User: Which surface of the target, a DUF4326 domain-containing protein from Vapseptimavirus VAP7, does this antibody Fv cover?

Target: MAKCKAVHKNFNKYDVYIGRGGMWGNYAFEEGMTRSQAIAAYEKYLLADELLMAQLPTLIGKRLGCYCRREDDPTKSKPCHGDIIAKYVNRLGNPFFKSFTKRIMGLHRKHFPNSGVTIP

Starting Fv: VH: QVQLVQSGGGVVQPRRSLRLSCAASGFTFSHYFMHWVRQAPGKGLEWVAVILHNRGLTYYADSVKGRFTVSRDNSKNTLYLQMNSLRAEDTSVYYCARQNSLILSSGTYIDAIDTWGQGTLVTVSS VL: QPVLTQPPSASGSPGQRVTISCSGSSSDIGGLDINWYQQLPGTAPKLLIYSDDKRLSGVPDRFSGSKSGTSASLAISGLQSEDEAVYYCAALGESEDSPYVFGGGTKLTVL

The predicted pose of the binder on its target:
Amino acid sequence: MAKCKAVHKNFNKYDVYIGRGGMWGNYAFEEGMTRSQAIAAYEKYLLADELLMAQLPTLIGKRLGCYCRREDDPTKSKPCHGDIIAKYVNRLGNPFFKSFTKRIMGLHRKHFPNSGVTIP
Amino acid sequence: QVQLVQSGGGVVQPRRSLRLSCAASGFTFSHYFMHWVRQAPGKGLEWVAVILHNRGLTYYADSVKGRFTVSRDNSKNTLYLQMNSLRAEDTSVYYCARQNSLILSSGTYIDAIDTWGQGTLVTVSS
Amino acid sequence: QPVLTQPPSASGSPGQRVTISCSGSSSDIGGLDINWYQQLPGTAPKLLIYSDDKRLSGVPDRFSGSKSGTSASLAISGLQSEDEAVYYCAALGESEDSPYVFGGGTKLTVL
Repeated sequence: MAKCKAVHKNFNKYDVYIGRGGMWGNYAFEEGMTRSQAIAAYEKYLLADELLMAQLPTLIGKRLGCYCRREDDPTKSKPCHGDIIAKYVNRLGNPFFKSFTKRIMGLHRKHFPNSGVTIP
Repeated sequence: QVQLVQSGGGVVQPRRSLRLSCAASGFTFSHYFMHWVRQAPGKGLEWVAVILHNRGLTYYADSVKGRFTVSRDNSKNTLYLQMNSLRAEDTSVYYCARQNSLILSSGTYIDAIDTWGQGTLVTVSS
Repeated sequence: QPVLTQPPSASGSPGQRVTISCSGSSSDIGGLDINWYQQLPGTAPKLLIYSDDKRLSGVPDRFSGSKSGTSASLAISGLQSEDEAVYYCAALGESEDSPYVFGGGTKLTVL
């Protein structure tokens, strides 16, 4: 099954924009944070947001468009909050994370009862 | 069937306050970012404010920061704009608008303001 | 301080093709997802194009969007009298200070 991953939107095809202005923006960022602090703040924010967690199944196999990751030039590639999103999406269907998958699919069905999304 | 119906406009003197309402129907209101966008007479569109799907996160244009407050009541499917310390330059038609950021049923991603209310005129005159 | 710049006006005759440009005040708009709106006189704006070049369902295929590294364009082919409107480009921003920005608008006249 294809992995969810963050890609640089200007150098790669992408499926979902994850920058500011959109649903997946890092709204946990505060002025003065380092990149590492902003990513850690995003993880806490994501895990606390029921609607975002419920949408993780829709991101399976998707390329997340940001301005950070550079597959074409790894020396310029920087970590971003998209890596956090991809980490939790890629846990779905992993047998070591069965409780997580059950919880997320429960949230998904609660918010999106007419969705056909399934975990293989 | 997606619908935004606005109310609350009128004529008001400078430094006074006014509250706009926007009633939503035909969609799951709590899933969407909601915006206010204004248009001065004969002028272009100006973004004013956004409230995210959760009510704790709001952002404002510099021109209204500290004076305007956007809020939402998800149980009533209603978006509000509280406008304080009004100035003549706030005279505009105010639109509420829905930002769609969900993956469409076709699997295609959208991220745009896709639905607008009918607009509410606010006139601030001395 | 405008972020998106459009010509104030454009014109064309029925059946012709017209393009409306949108450029950023900074170096380029390649990092922005550009949306296009039609505003008919006395009405709220209506979304036509999202994500640079994707047509919203129900929008005639004679409307098309494109973007290069320095500008975006809305093209209207087979121009009709009902296309007379103000057209806005807009972008979802990269910062919380300006999460959604509109261009100044282009008044299209059908001759």

Reply: It covers target loop residues from Lys9 to Tyr27, along with Tyr67 and Phe112, and helical residues including Tyr45, Leu51 and His111. Numbering is sequential along each chain, with binder residues marked VH or VL and unmarked ones belonging to the target. All structures and outcomes here are computed, not measured. Each step is compared with the parent, the best design so far.

User: What affinity change is expected from VH Leu57 to Ile, VL Gly31 to Tyr and VL Leu56 to Pro?

Reply: None to speak of is predicted, so the parent stays. VH Ile57 keeps Tyr45 and reaches Tyr27, while VL Tyr31 retains the backbone hydrogen bond to Lys9 and meets Asn10. VL position 56 makes no lasting contact either way. The added packing brings no evident benefit.

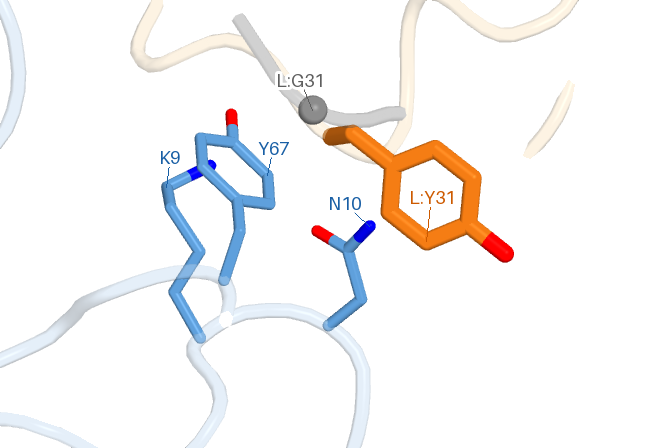
VL Gly31 to Tyr near Lys9, Asn10 and Tyr67, with the old residue gray, the new orange and the target blue. Only one of the repeated predictions is pictured each time, with dashes for its possible hydrogen bonds; the description keeps to bonds found in a majority of the models.

User: Does VH Phe33 to Leu with VL Leu92 to Tyr bind worse than the parent?

Reply: Yes, far worse in the prediction. VH Phe33 lies against Gly22, Met23 and Tyr27, and VL Leu92 against Gly21. The variant cannot be placed reliably; losing one ring or adding the other may spoil the fit against this loop.

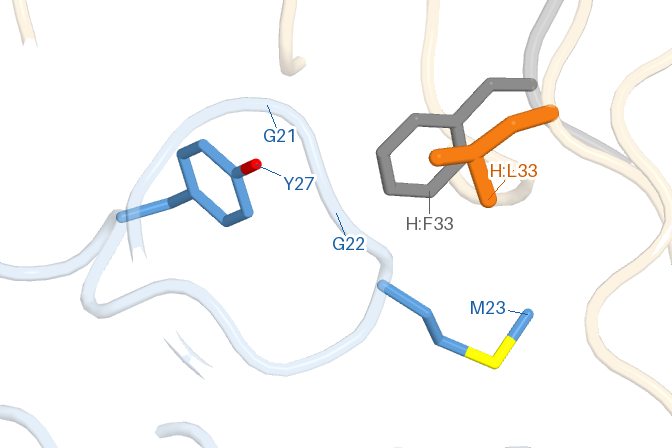
VH Phe33 to Leu beside Gly22, Met23 and Tyr27.

User: Should VH His31 to Asn, VH Phe33 to Trp and VH Ser101 to Ala enhance or reduce affinity?

Reply: They are expected to reduce it greatly. In the parent, VH His31 engages Leu51, His111 and Phe112, and the other two both touch Met23. No dependable pose emerges, and the three replacements cannot be judged separately.

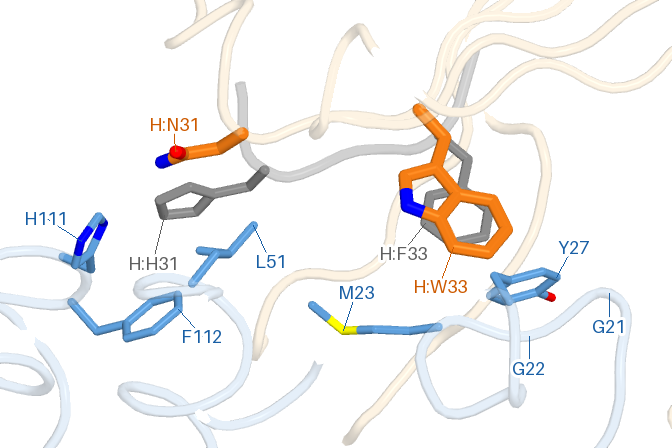
VH Phe33 to Trp and VH His31 to Asn, with Met23, Tyr27, Leu51 and His111.

User: Does VH Ser101 to Arg with VL Gly31 to Ile make a better binder?

Reply: No, a much poorer one is predicted, with its placement uncertain. Since VL position 31, beside Lys9, accepted tyrosine earlier, the likelier cause is a long, charged arginine crowding the spot where serine met Met23.

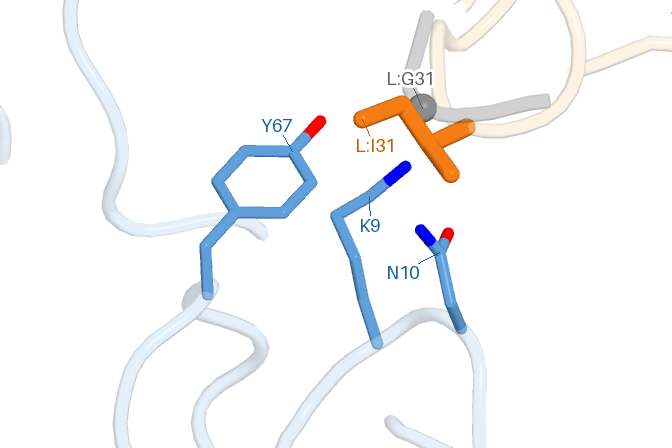
VL Gly31 to Ile, laid onto the parent's pose, near Lys9 and Asn10.

User: With VH Phe33 to Gln and VH Leu57 to Tyr, is binding tightened or loosened?

Reply: Sharply loosened, as modelled, leaving no trustworthy pose. Polar glutamine probably substitutes poorly for a ring against Met23 and Tyr27, although the added bulk near Tyr45 could contribute.

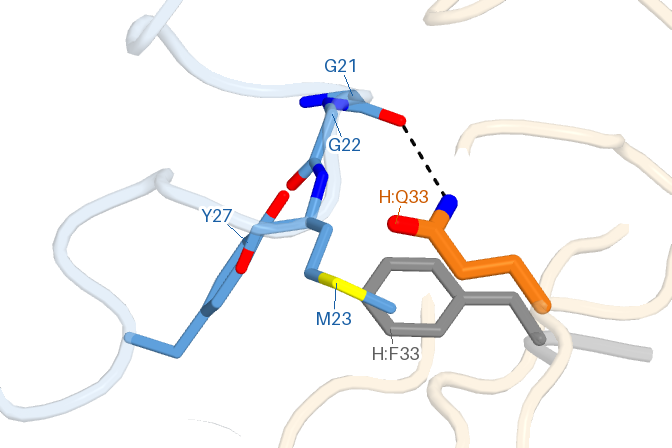
VH Phe33 to Gln beside Gly22, Met23 and Tyr27.

User: How would you classify VH Leu57 to His with VH Thr108 to Tyr?

Reply: As affinity-enhancing in the prediction, so both are carried forward. VH His57 rests against Tyr27 as well as Tyr45, and VH Asn54 gains a hydrogen bond to Tyr45, though VH His53 loses Met23. Histidine's polar ring may suit the two tyrosines better than isoleucine, which reached both without benefit. VH position 108 has no stable contact before or after, but could act indirectly.

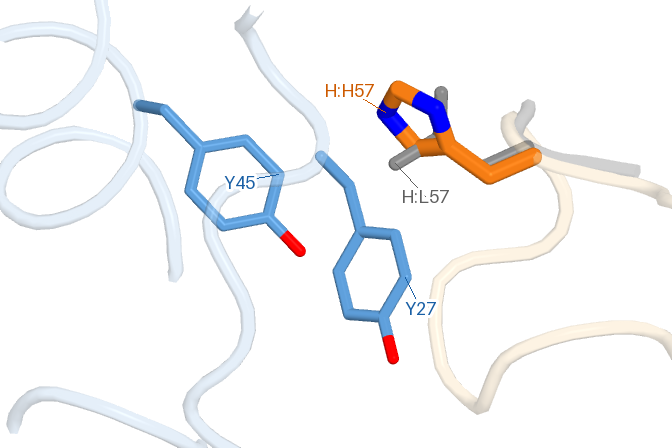
VH Leu57 to His with Tyr27 and Tyr45.

User: How should affinity change with VH Tyr109 to Arg and VL Glu96 to Leu?

Reply: An increase is predicted, making this the parent. VH Tyr109 touched Val16, Leu59 and Lys62 and hydrogen-bonded to Thr58; arginine only grazes Asp15 and Val16. VL Leu96 gives up a salt bridge to Arg20 but still leans on it and adds Tyr27. That nonpolar contact, or positive charge near Asp15, may help, but with so much lost the contacts don't fully explain the gain.

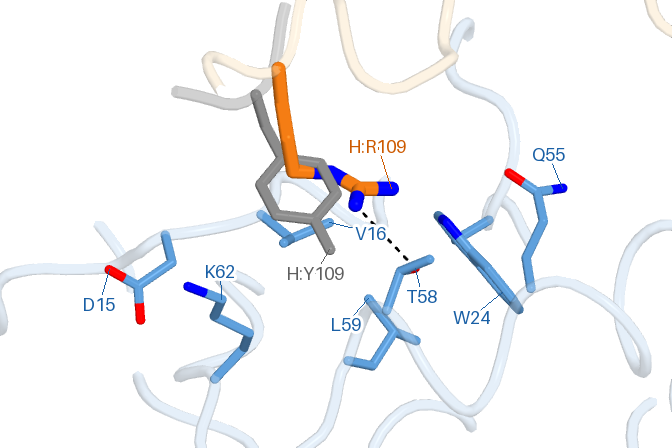
VH Tyr109 to Arg among Asp15, Val16, Thr58, Leu59 and Lys62.

User: Is binding worse with VH Ser101 to Asp, VL Gly31 to Ser and VL Leu32 to Glu?

Reply: Yes, it is computed to be worse. VH Asp101 gains a hydrogen bond to the Met23 backbone and VL Ser31 one to Asn10, while VL Glu32 only brushes Lys9 and Tyr67. However, VL Glu94 loses its salt bridge to Lys9. That loss, or the cost of burying aspartate against methionine, may outweigh the new bonds.

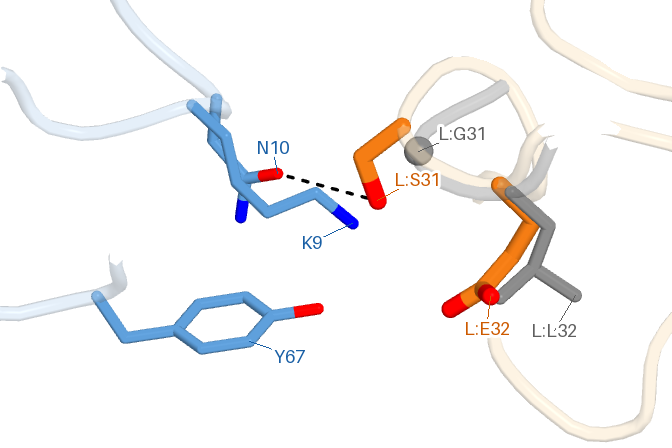
VL Gly31 to Ser and VL Leu32 to Glu near Lys9, Asn10 and Tyr67.

User: Would VH Asp111 to Tyr with VL Lys54 to Asn be enhancing or reducing?

Reply: It is expected to be neither, and the parent stays. The aspartate skimmed Tyr17 and Gly22; tyrosine packs against both, adds Met23 and hydrogen-bonds to the Tyr17 backbone. VL position 54 remains out of steady contact. The contacts leave the unchanged outcome unexplained.

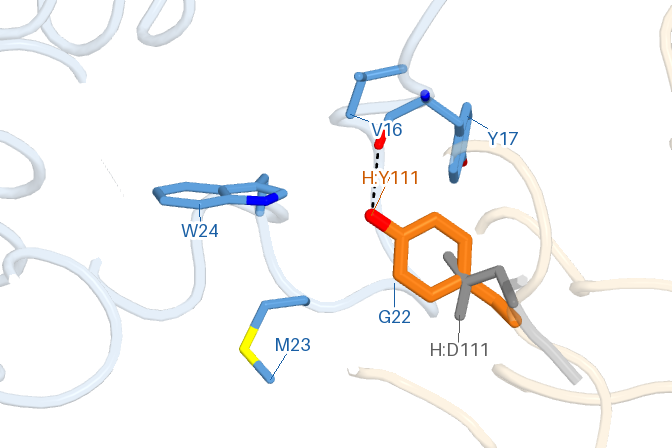
VH Asp111 to Tyr beside Tyr17, Gly22 and Met23.

User: Does VH His31 to Ile with VL Glu94 to Thr outdo the parent?

Reply: No, predicted binding is far poorer. Isoleucine keeps Leu51 and Phe112 but loses His111, hydrogen bond included. Threonine, shorter and uncharged, forfeits the Lys9 salt bridge and the Tyr67 hydrogen bond. Either loss of polar pairing could be responsible.

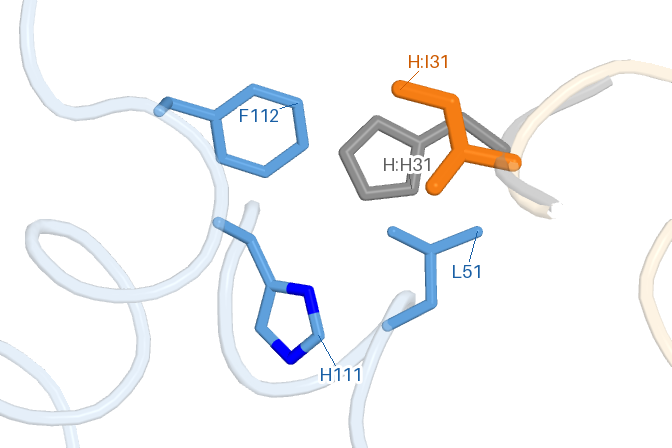
VH His31 to Ile with Leu51, His111 and Phe112.

User: Do VH Asn54 to Ile, VH Arg109 to Gln and VH Asp111 to Asn tighten or loosen binding?

Reply: Seemingly neither, as modelled, so none is kept. VH Ile54 touches Asp49 but loses the hydrogen bonds to it and Tyr45. VH Gln109 may compensate by settling against Val16 and bonding to the Tyr17 backbone. VH Asn111 stays as loosely engaged as the aspartate.

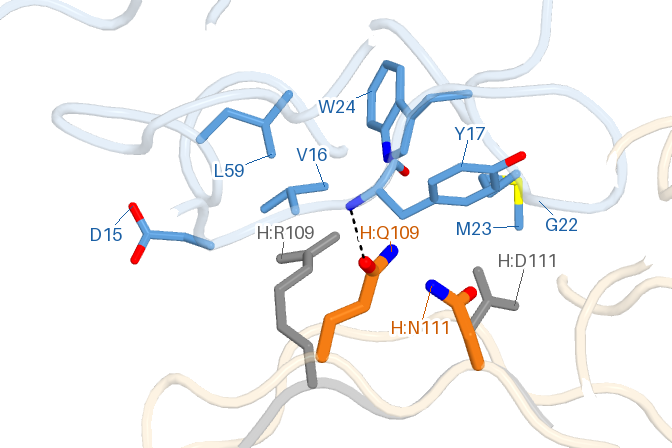
VH Arg109 to Gln and VH Asp111 to Asn near Val16, Tyr17 and Gly22.

User: Is VH Phe33 to Lys with VH Leu52 to Tyr classed as enhancing, reducing or neutral?

Reply: Strongly reducing, by prediction, with no credible pose. Both original residues press against Tyr27, so a charge or extra bulk may disrupt that packing. Every variant lacking VH Phe33 has fared badly, though each carried other replacements.

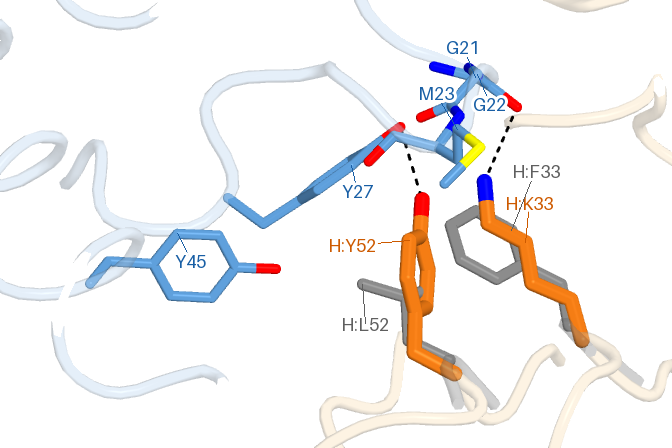
VH Phe33 to Lys and VH Leu52 to Tyr around Met23, Tyr27 and Tyr45.

User: What change is expected from VH Gln99 to Tyr, VH Leu102 to Val and VH Arg109 to Val?

Reply: Essentially none in computed affinity, so the parent stands. VH Tyr99 trades a hydrogen bond to the Gly21 backbone for packing against Gly22, perhaps an even exchange. VH Val102 loses a faint contact with Gln55, and VH Val109, like arginine, just reaches Asp15 and Val16.

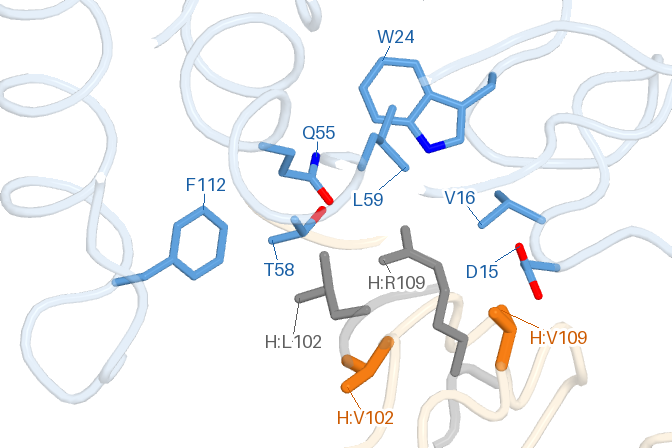
VH Arg109 to Val and VH Leu102 to Val near Asp15, Val16 and Gln55.

User: Is VH His31 to Leu with VL Ser95 to Asp worse than the parent?

Reply: Yes, it is predicted to bind far worse. Leucine, like isoleucine, holds Leu51 and Phe112 but drops His111. VL Asp95 loses serine's light touch on Arg20, and neighbouring VL Glu94 loses its Lys9 salt bridge. The same two pairings have again broken together, so their shares remain unclear.

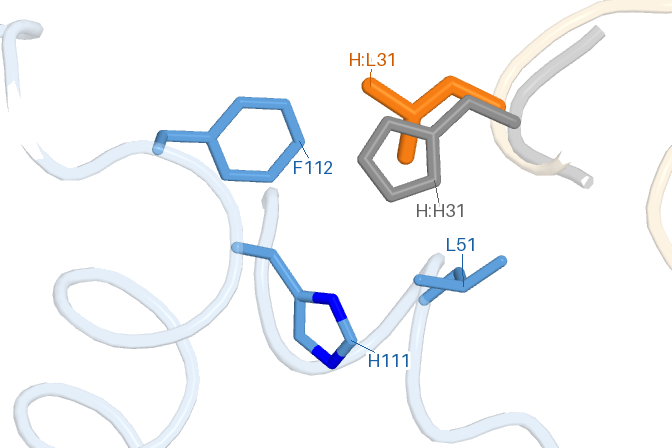
VH His31 to Leu with Leu51, His111 and Phe112.

User: With VH Gln99 to Phe, VH Ile110 to Thr and VH Asp111 to Tyr, is binding tighter or looser?

Reply: Tighter, according to the prediction, and all three are kept. VH Phe99 exchanges the Gly21 hydrogen bond for contact with Gly22. VH Tyr111 covers Tyr17, Gly22 and Met23, this time bonding to the Met23 backbone. VH position 110 still makes no lasting contact, but VH Tyr108 now meets Asp15 and hydrogen-bonds to Tyr14. Glycine leaves backbone exposed for rings to lie on, yet tyrosine at VH position 99 or 111 brought no gain in earlier combinations, so these replacements may reseat the binder's loop jointly.

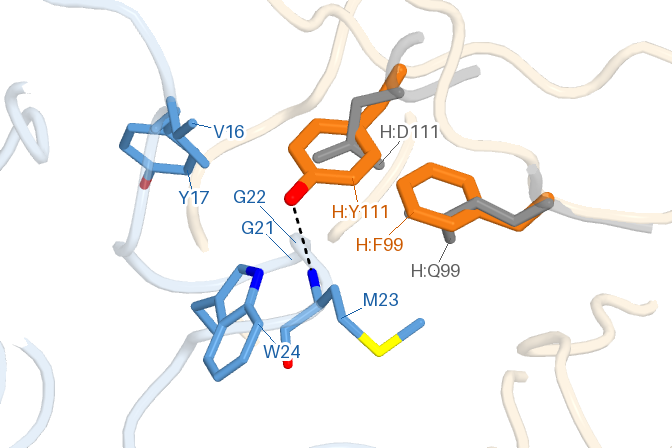
VH Asp111 to Tyr and VH Gln99 to Phe with Tyr17, Gly21, Gly22 and Met23.

User: Which design is best overall, and what does this target want from a binder?

Reply: That variant, predicted to bind far better than the start. It carries VH His57, Phe99, Tyr108, Arg109, Thr110 and Tyr111, plus VL Leu96.

Its sequence: VH: QVQLVQSGGGVVQPRRSLRLSCAASGFTFSHYFMHWVRQAPGKGLEWVAVILHNRGHTYYADSVKGRFTVSRDNSKNTLYLQMNSLRAEDTSVYYCARFNSLILSSGYRTYAIDTWGQGTLVTVSS VL: QPVLTQPPSASGSPGQRVTISCSGSSSDIGGLDINWYQQLPGTAPKLLIYSDDKRLSGVPDRFSGSKSGTSASLAISGLQSEDEAVYYCAALGESLDSPYVFGGGTKLTVL

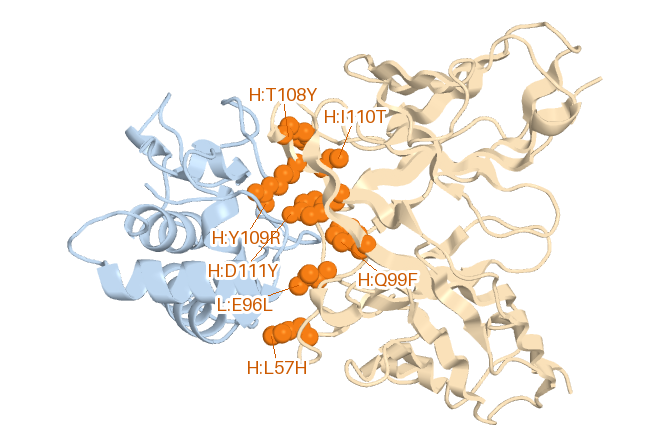
The whole final complex, target pale blue and binder pale orange, with side chains that differ from the start as orange spheres.

The predictions favor aromatic and nonpolar cover over the target's stretch from Tyr17 to Tyr27, supplied by VH Phe33, Leu52, Phe99 and Tyr111 and by VL Leu92 and Leu96. Around it they favor polar partners: VH His31 for His111, VL Glu94 for Lys9 and Tyr67, VH His57 against Tyr27 and Tyr45, and VH Tyr108 for Tyr14. VH Arg109 hydrogen-bonds to Thr58 in the final complex, although that position appears tolerant.

They argue against replacing VH Phe33, putting aliphatic side chains at VH position 31, adding charge at VH position 101, or disturbing the Lys9 salt bridge. Each preference is inferred from grouped replacements, and extra contacts alone often leave predicted affinity no higher.